Replacing residues in a nanobody against an Aha1-like domain

The target is Activator of Hsp90 ATPase homologue 1/2-like C-terminal domain-containing protein: MTFDPTGSESQITLTRTIAAPVEDVFAAWTDPALLEQWQADEVETEPFEGGEYRYFMAGDAEDPTDLVVTGRYIEFVENERLVMSWVASVVGDDDGNAEDGEGQIFVLEIDFREVAGGGTSITIVERGLAHADAESRIFSIEAWSQAIEHLAELME

The starting nanobody, numbered sequentially along its chain, is: QVQLVESGGGLVQAGGSLRLSCAASGRTDSIVAMGWFRQAPGKEREFVAAILGLLRATYYADSVKGRFTISRDNAKNTVYLQMNSLKPEDTAVYYCAAIVANKYYNPPFVKAYWGQGTQVTVSS

Predicted structure:
């Protein structure tokens, strides 16, 4: 897993090899039943180019805030590539906290490549104006690194 | 909820040293990274140093590399910033930050918590 802290672009990039077939790894990004195991409590997808998706995470007793991510598949090439737009927001108590990512728009690009031995190399690029800040890049790269480790545990 | 309490700031002459501490309490088992940021009067808050949990890696802003060291004591849920060879340009309020993930780690579901800050003043 790699991270380039010296990048001045409004993006982050990471790469991870997962010991699972490309079809299974790709499905983990598009199938609601699989996404509900590593990405969100409830997931709805229209898994085709131009389709919409929605991830929901309920709050708990210590932080009762419900969160939602919505977006669209901009590119959808089965087993090869996804490009997704997404917007994160807060559901419920409202006050609108723009600094928590509400209203910010990101583009997520994921490339999938078969590697020797039957595994899959994924490369994730997350673009957005917020990533001009090092804070945003560092937080997002650590968060994606943890998420991808969870995905690898599920697939392997 | 995570609460962060900074300490160790103060007035020091140029060339001197300070050690900042940030003690975390509350849901500390959900903390996935901690770091230090600083804000001088009239400037935007800037990154100073971070320590990442999964990668066990440390990162530093170029302006402090070689002079500052971040470390973590997991038993005490405390992060330290050792600041050596201090310069007047290091004068700022220093904030501790932690990022917390509960169940899912994708960035929209991760939340940042901040301390109230501790003043560091470096006199020439």
């Amino acid at each position: 897993m790699t991270f380039d802290p010296t990048g001045s672009e409004s993006q982050i990039t990471l790469t991870r090899t997962i010991a699972a077939p490309v079809e299974d790894v790709f499905a983990a990004w598009t199938d609601p039943a699989l996404l509900e195991q590593w990405q969100a409590d409830e997931v709805e997808t229209e898994p085709f180019e131009g389709g919409e998706y929605r991830y929901f995470m309920a709050g708990d007793a210590e932080d009762p805030t419900d969160l939602v991510v919505t977006g669209r598949y901009i590119e959808f090439v089965e087993n090869e590539r996804l490009v997704m737009s997404w917007v994160a927001s807060v559901v419920g108590d409202d006050d609108g906290n723009a600094e928590d990512g509400e209203g910010q728009i990101f583009v997520l690009e994921i490339d999938f490549r078969e590697v020797a031995g039957g595994g899959t190399s994924i490369t994730i690029v997350e673009r957005g104006l917020a990533h001009a800040d090092a804070e945003s890049r560092i937080f997002s790269i650590e968060a994606w690194s943890q998420a991808i480790e969870h995905l690898a545990e599920l697939m392997e | 909820q995570v609460q962060l309490v900074e300490s160790g700031g103060g007035l020091v002459q140029a060339g001197g040293s300070l050690r900042l501490s940030c003690a975390a309490s509350g849901r500390t088992d959900s903390i996935v990274a901690m770091g230090w940021f600083r804000q001088a009067p009239g400037k935007e808050r800037e990154f100073v140093a971070a320590i990442l949990g999964l990668l066990r890696a440390t990162y530093y802003a170029d302006s402090v590399k070689g002079r500052f060291t971040i470390s973590r004591d997991n038993a005490k849920n405390t992060v330290y910033l050792q600041m050596n060879s201090l310069k007047p340009e290091d004068t700022a309020v220093y904030y501790c930050a932690a990022i917390v993930a509960n169940k899912y780690y994708n960035p929209p579901f991760v939340k940042a918590y901040w301390g109230q800050g501790t003043q560091v003043t470096v006199s020439s």

All structures and binding effects here are computed predictions, not measurements.

Q: In CDR3, the binder's N106 hydrogen-bonds to target Q39 and rests against W144. Would passing over N106Q mean missing a better binder?

A: Yes, predicted binding improves. Glutamine keeps the bond to the Q39 backbone and trades W144 for target M57, suggesting that a longer amide fits better. This becomes the incumbent, the design each trial builds on until something beats it.

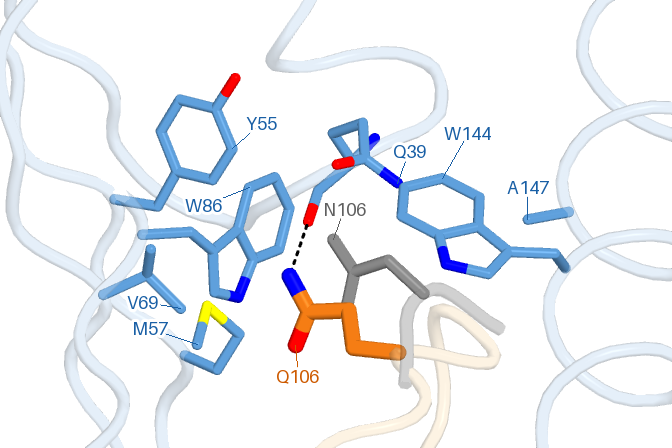
N106Q near target Q39, M57 and W144, with the old side chain gray, the new one orange and target residues blue. Dashes in these pictures mark polar contacts in a single prediction; the text follows the consensus of the predictions, so the two can differ.

Q: The binder's CDR2 meets target I138 and E142 through L52, and E142 through the G53 backbone, while P107 in CDR3 touches S140 and W144. Is L52Y+G53I+P107M worth pursuing?

A: No, predicted binding is far worse, and the nanobody cannot be placed reliably. Added bulk may crowd the interface, but no single replacement can be blamed.

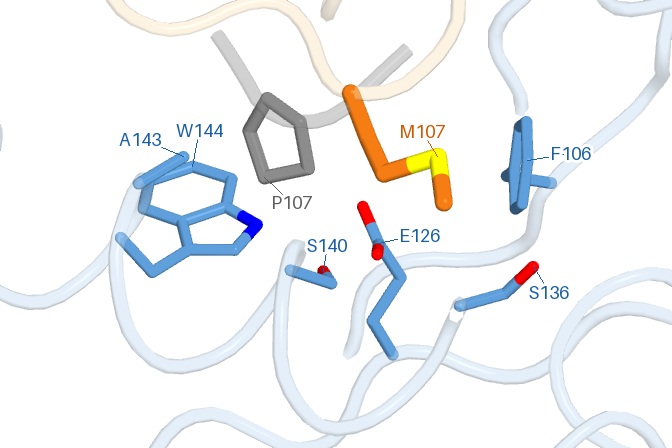
P107M near target S140, A143 and W144.

Q: The binder's L55, in CDR2, touches target M1 and makes a backbone hydrogen bond to E142. Does L55Y bind more tightly than the incumbent?

A: No, less tightly in the prediction. Tyrosine gives up those contacts for a hydrogen bond to target E149, apparently a poor exchange.

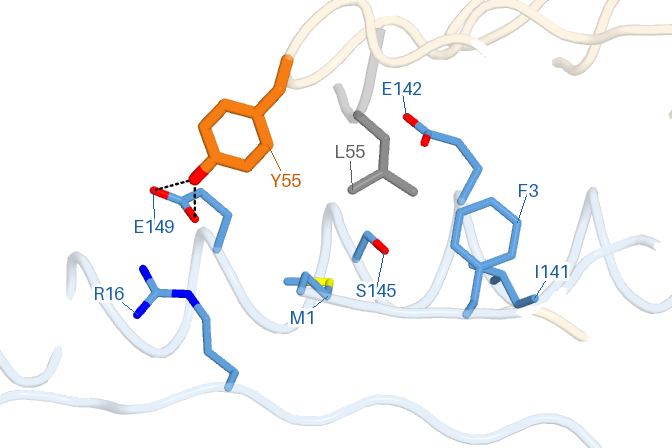
L55Y near target M1, E142 and E149.

Q: The binder's R27, in CDR1, forms salt bridges with target D60 and E62; Y59, in CDR2, touches F3, P5 and I138; and P107 meets S140 and W144. With R27Y+Y59V+P107W, is binding predicted to drop?

A: Yes, sharply. The salt bridges vanish, valine misses target I138, and tryptophan lies against target Y55, M57, V69 and W86 instead. Lost charge pairing could contribute, though the effects are not separable.

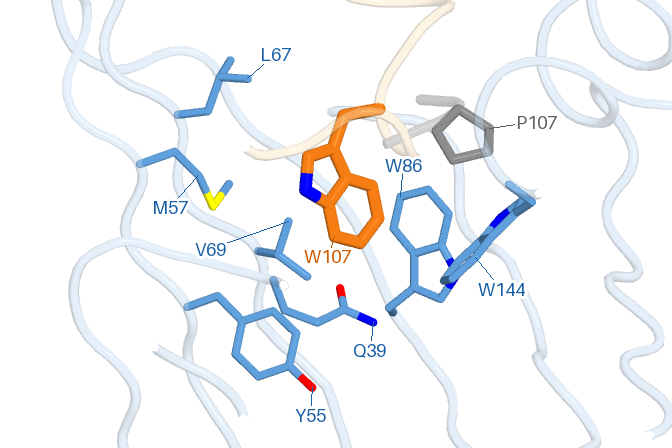
P107W near target Y55, M57, V69 and W86.

Q: The binder's I31, in CDR1, has no lasting target contact. How does I31N affect the favourability of binding?

A: It goes down in the model. Asparagine gains a backbone hydrogen bond to target Q146, but the binder's L55 loses its bond to E142 and A33 leaves F139. Those indirect losses may outweigh the gain.

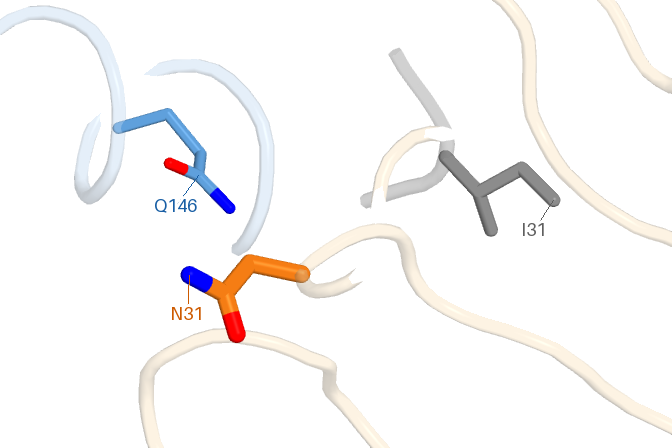
I31N near target Q146, with the old binder overlaid on the new pose.

Q: The binder's L54 (CDR2) bonds to target E142 and lies along S145, Q146 and E149. In CDR3, I99 touches target F139, while Y104 covers W38 through D41 and M57. Would L54A+I99N+Y104T strengthen the grip?

A: No, the predicted grip is far weaker, with no dependable pose. Stripping nonpolar surface from several sites at once is a plausible cause.

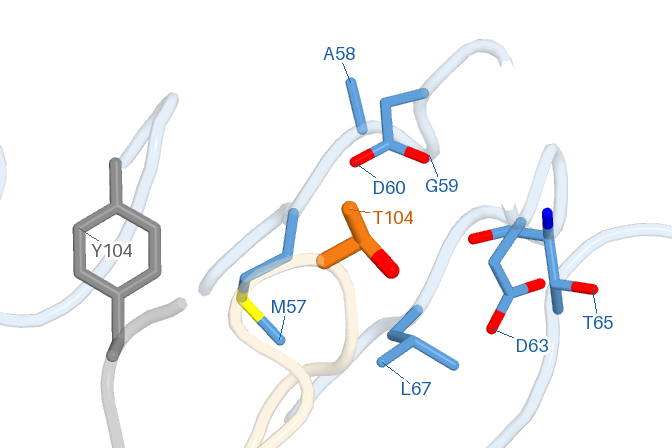
Y104T near target M57, D60 and L67, with the variant overlaid on the earlier design's pose.

Q: Besides covering that patch, the binder's Y104 hydrogen-bonds to target D41. Would discarding Y104F mean missing a better binder?

A: No, predicted binding declines. Phenylalanine covers the same residues but lacks the hydroxyl that bonds to D41, so that bond probably helps.

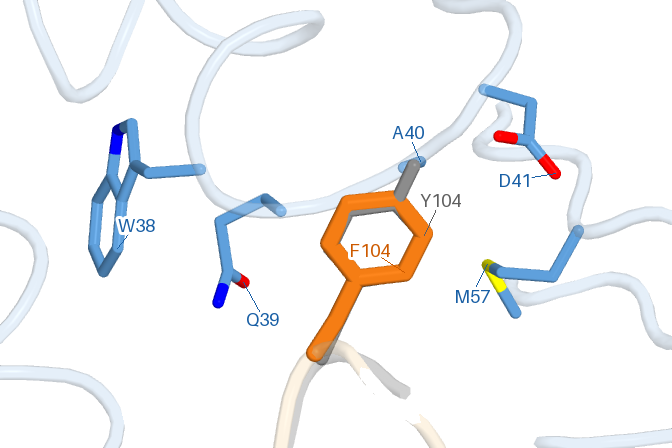
Y104F near target W38, Q39, D41 and M57.

Q: In the binder's CDR3, Y104 holds target W38 through D41, P107 meets S140 and W144, and F109 sits against M57, L67, V69 and A88. Is Y104P+P107T+F109M worth pursuing?

A: No, it is predicted to bind far worse. The nanobody shifts: proline lands by target A143, W144 and A147, threonine bonds to S140, and methionine keeps only part of phenylalanine's patch. Removing both aromatic rings may unseat the loop.

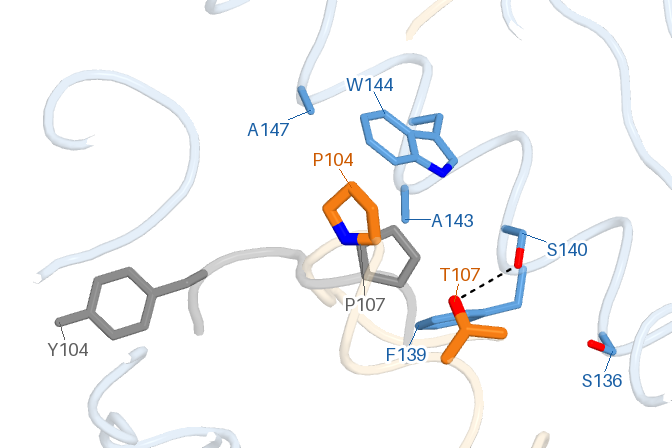
Y104P+P107T near target F139, S140 and W144, with the old binder overlaid on the new pose.

Q: The binder's L55 contacts target M1 and E142, and P108 in CDR3 nestles against target W86, A88 and F106. Does L55Y+P108F bind more tightly than the incumbent?

A: No, far less tightly in the model. Tyrosine again bonds to target E149, and phenylalanine adds V69, but the binder's grip on I138 and F139 loosens. Since L55Y alone cost less, losing proline's rigidity may add to the damage.

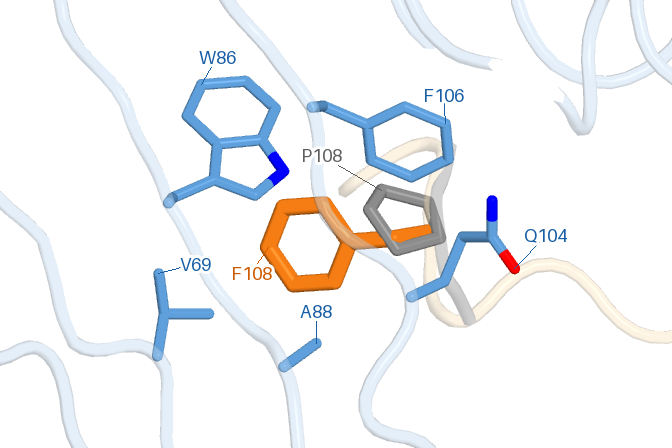
P108F near target V69, W86, A88 and F106.

Q: The binder's L52 touches target I138 and E142, Y105 in CDR3 lies along A143, Q146 and A147, and P107 meets S140 and W144. With L52A+Y105S+P107F, is binding predicted to drop?

A: Yes, steeply, and no convincing pose emerges. Smaller side chains at 52 and 105 could leave gaps against the target's helix, but that is conjecture.

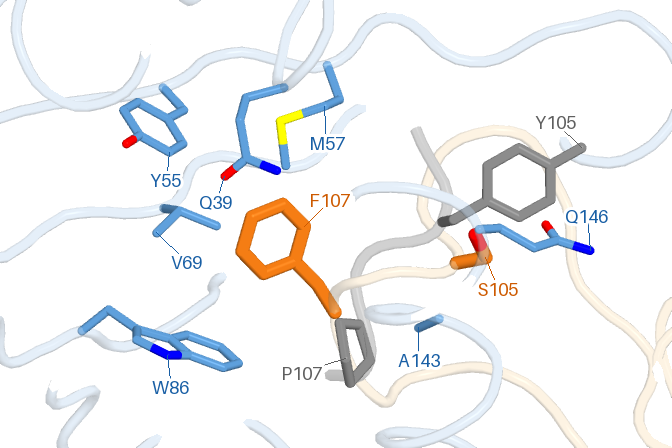
P107F+Y105S near target M57, W86, A143 and Q146.

Q: The binder's I31 has no stable contact, G53 bonds through its backbone to target E142, and Y104 bonds to D41. How does I31N+G53Y+Y104F affect the favourability of binding?

A: It goes up in the prediction, making this the incumbent. The contacts don't explain why: the binder's N31 stays unengaged, Y53 only grazes target E142, and F104 keeps its packing without the D41 bond. I31N and Y104F each hurt alone, which points to G53Y or to the combination.

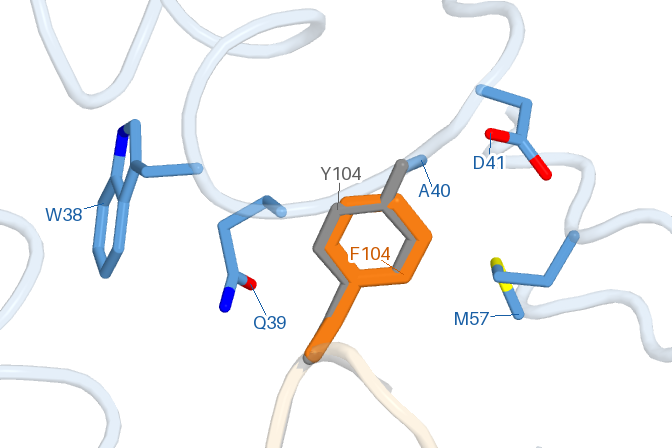
Y104F near target W38, Q39, D41 and M57.

Q: The binder's F104 now covers target W38 through D41 and M57, while P107 touches S140, A143 and W144. Would F104Y+P107Q strengthen the grip?

A: Yes, predicted binding strengthens, and this becomes the incumbent. Tyrosine restores the D41 bond. Glutamine hydrogen-bonds to target E126 and S140 and touches target F106, H131 and W144, so its amide seems suited to this partly polar site. Either replacement, or both, could supply the gain.

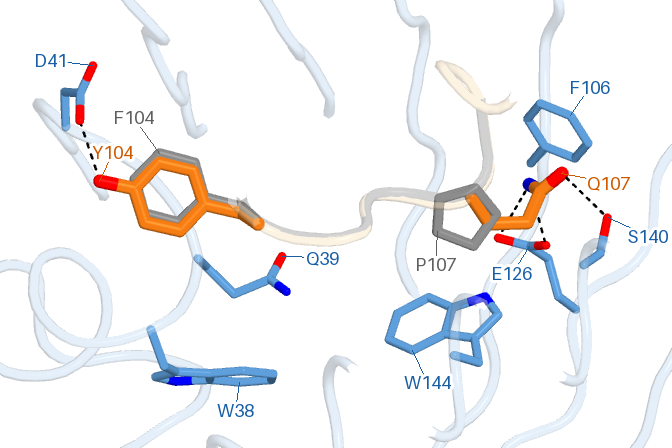
F104Y+P107Q near target D41, E126, S140 and W144.

Q: In the binder's CDR3, K103 forms a salt bridge with target D41, Y104 bonds to it too, and F109 occupies the patch around L67. Would skipping K103W+Y104R+F109I mean missing a better binder?

A: No, predicted binding falls a long way, and the pose moves. Arginine takes over the salt bridge, tryptophan goes to target A147 and H150, and isoleucine to W86. Charge pairing apparently cannot make up for the lost packing.

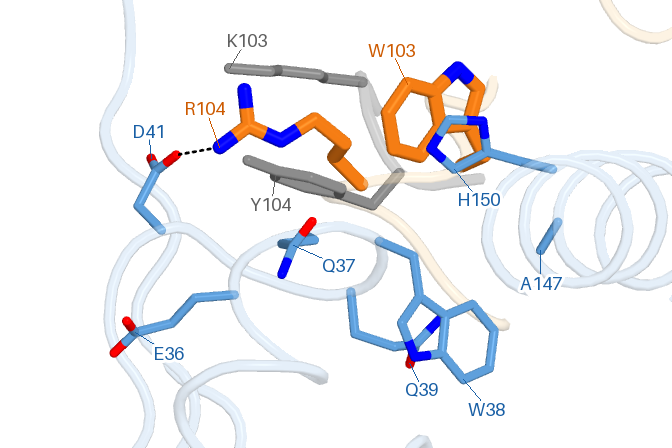
Y104R+K103W near target D41, A147 and H150.

Q: The binder's L52 touches target I138, F139 and E142, the Y53 backbone now bonds to E142, and Y104 covers W38 through D41. Is L52W+Y53H+Y104K worth pursuing?

A: No, it is predicted to bind far worse. In a shifted pose, tryptophan gains target F3 and I141 but loses F139, histidine finds no steady partner, and lysine holds only a salt bridge to D41. Losing the ring at 104 may again contribute.

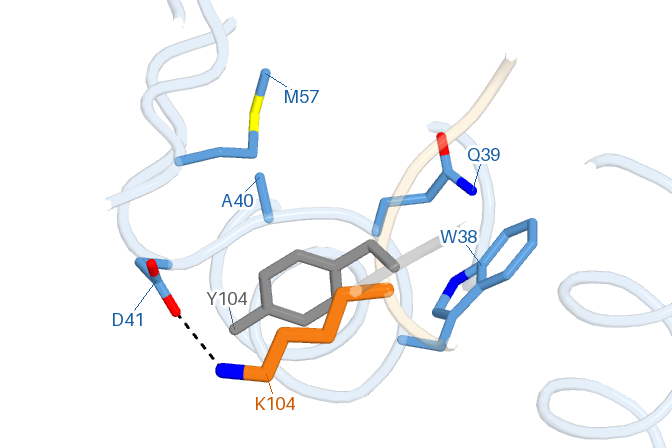
Y104K near target W38, D41 and M57.

Q: The binder's Q106 bonds to the target's Q39 backbone and touches M57. Does Q106E bind more tightly than the incumbent?

A: No, far less tightly in the model. Glutamate keeps M57 but loses the Q39 bond, and the binder's Q107 loses its bond to target E126. Glutamate cannot donate a hydrogen bond as an amide can, and its charge is probably unwelcome on this acidic target.

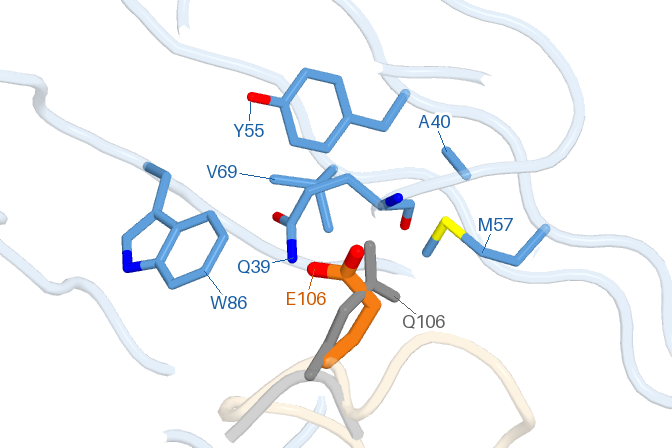
Q106E near target Q39 and M57.

Q: The binder's Y53 holds target E142 through a backbone hydrogen bond. With Y53I, is binding predicted to drop?

A: No, it is predicted to stay about level, so the incumbent stands. Isoleucine keeps the bond, suggesting that the aromatic ring is dispensable.

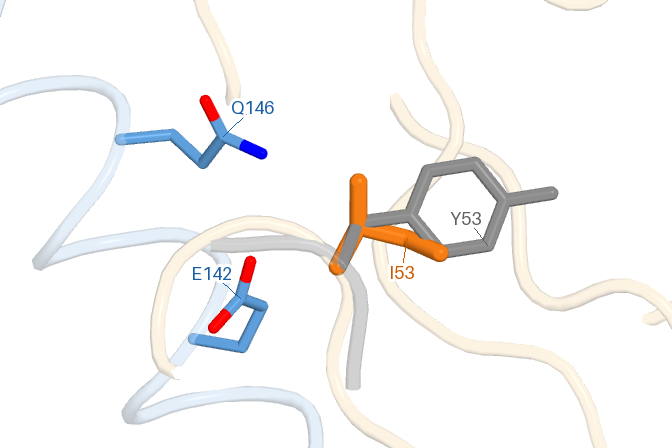
Y53I near target E142 and Q146.

The best design is I31N+G53Y+N106Q+P107Q, with a confidently modelled interface and far better predicted binding than the start: QVQLVESGGGLVQAGGSLRLSCAASGRTDSNVAMGWFRQAPGKEREFVAAILYLLRATYYADSVKGRFTISRDNAKNTVYLQMNSLKPEDTAVYYCAAIVANKYYQQPFVKAYWGQGTQVTVSS

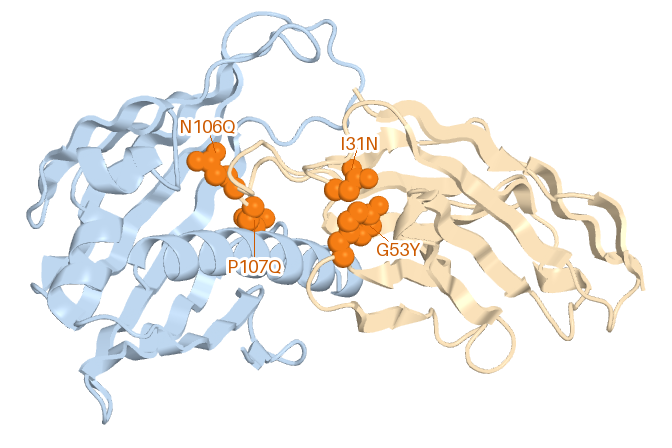
The final complex, with the target pale blue, the binder pale orange and changed side chains as orange spheres.

The predictions favor a CDR3 that combines packing with well-placed hydrogen bonds. The clearest preferences are tyrosine at binder position 104, covering target W38 through D41, and glutamine at 106, bonding to the Q39 backbone. With less isolated evidence, they favor glutamine at 107 for target E126 and S140, P108 and F109 for the nonpolar surface around target W86 and L67, and Y105 along the helix.

They also favor keeping the binder's L52 and I99 against target F139, the backbone of binder positions 53 to 55 bonded to E142, and the positive charges of R27 and K103 facing target D60, E62 and D41. Position 53 accepts tyrosine or isoleucine. Avoid glutamate at 106 and tyrosine at 55, and be wary of nonaromatic residues at 104 or 109, which appeared only in combinations predicted to bind far worse.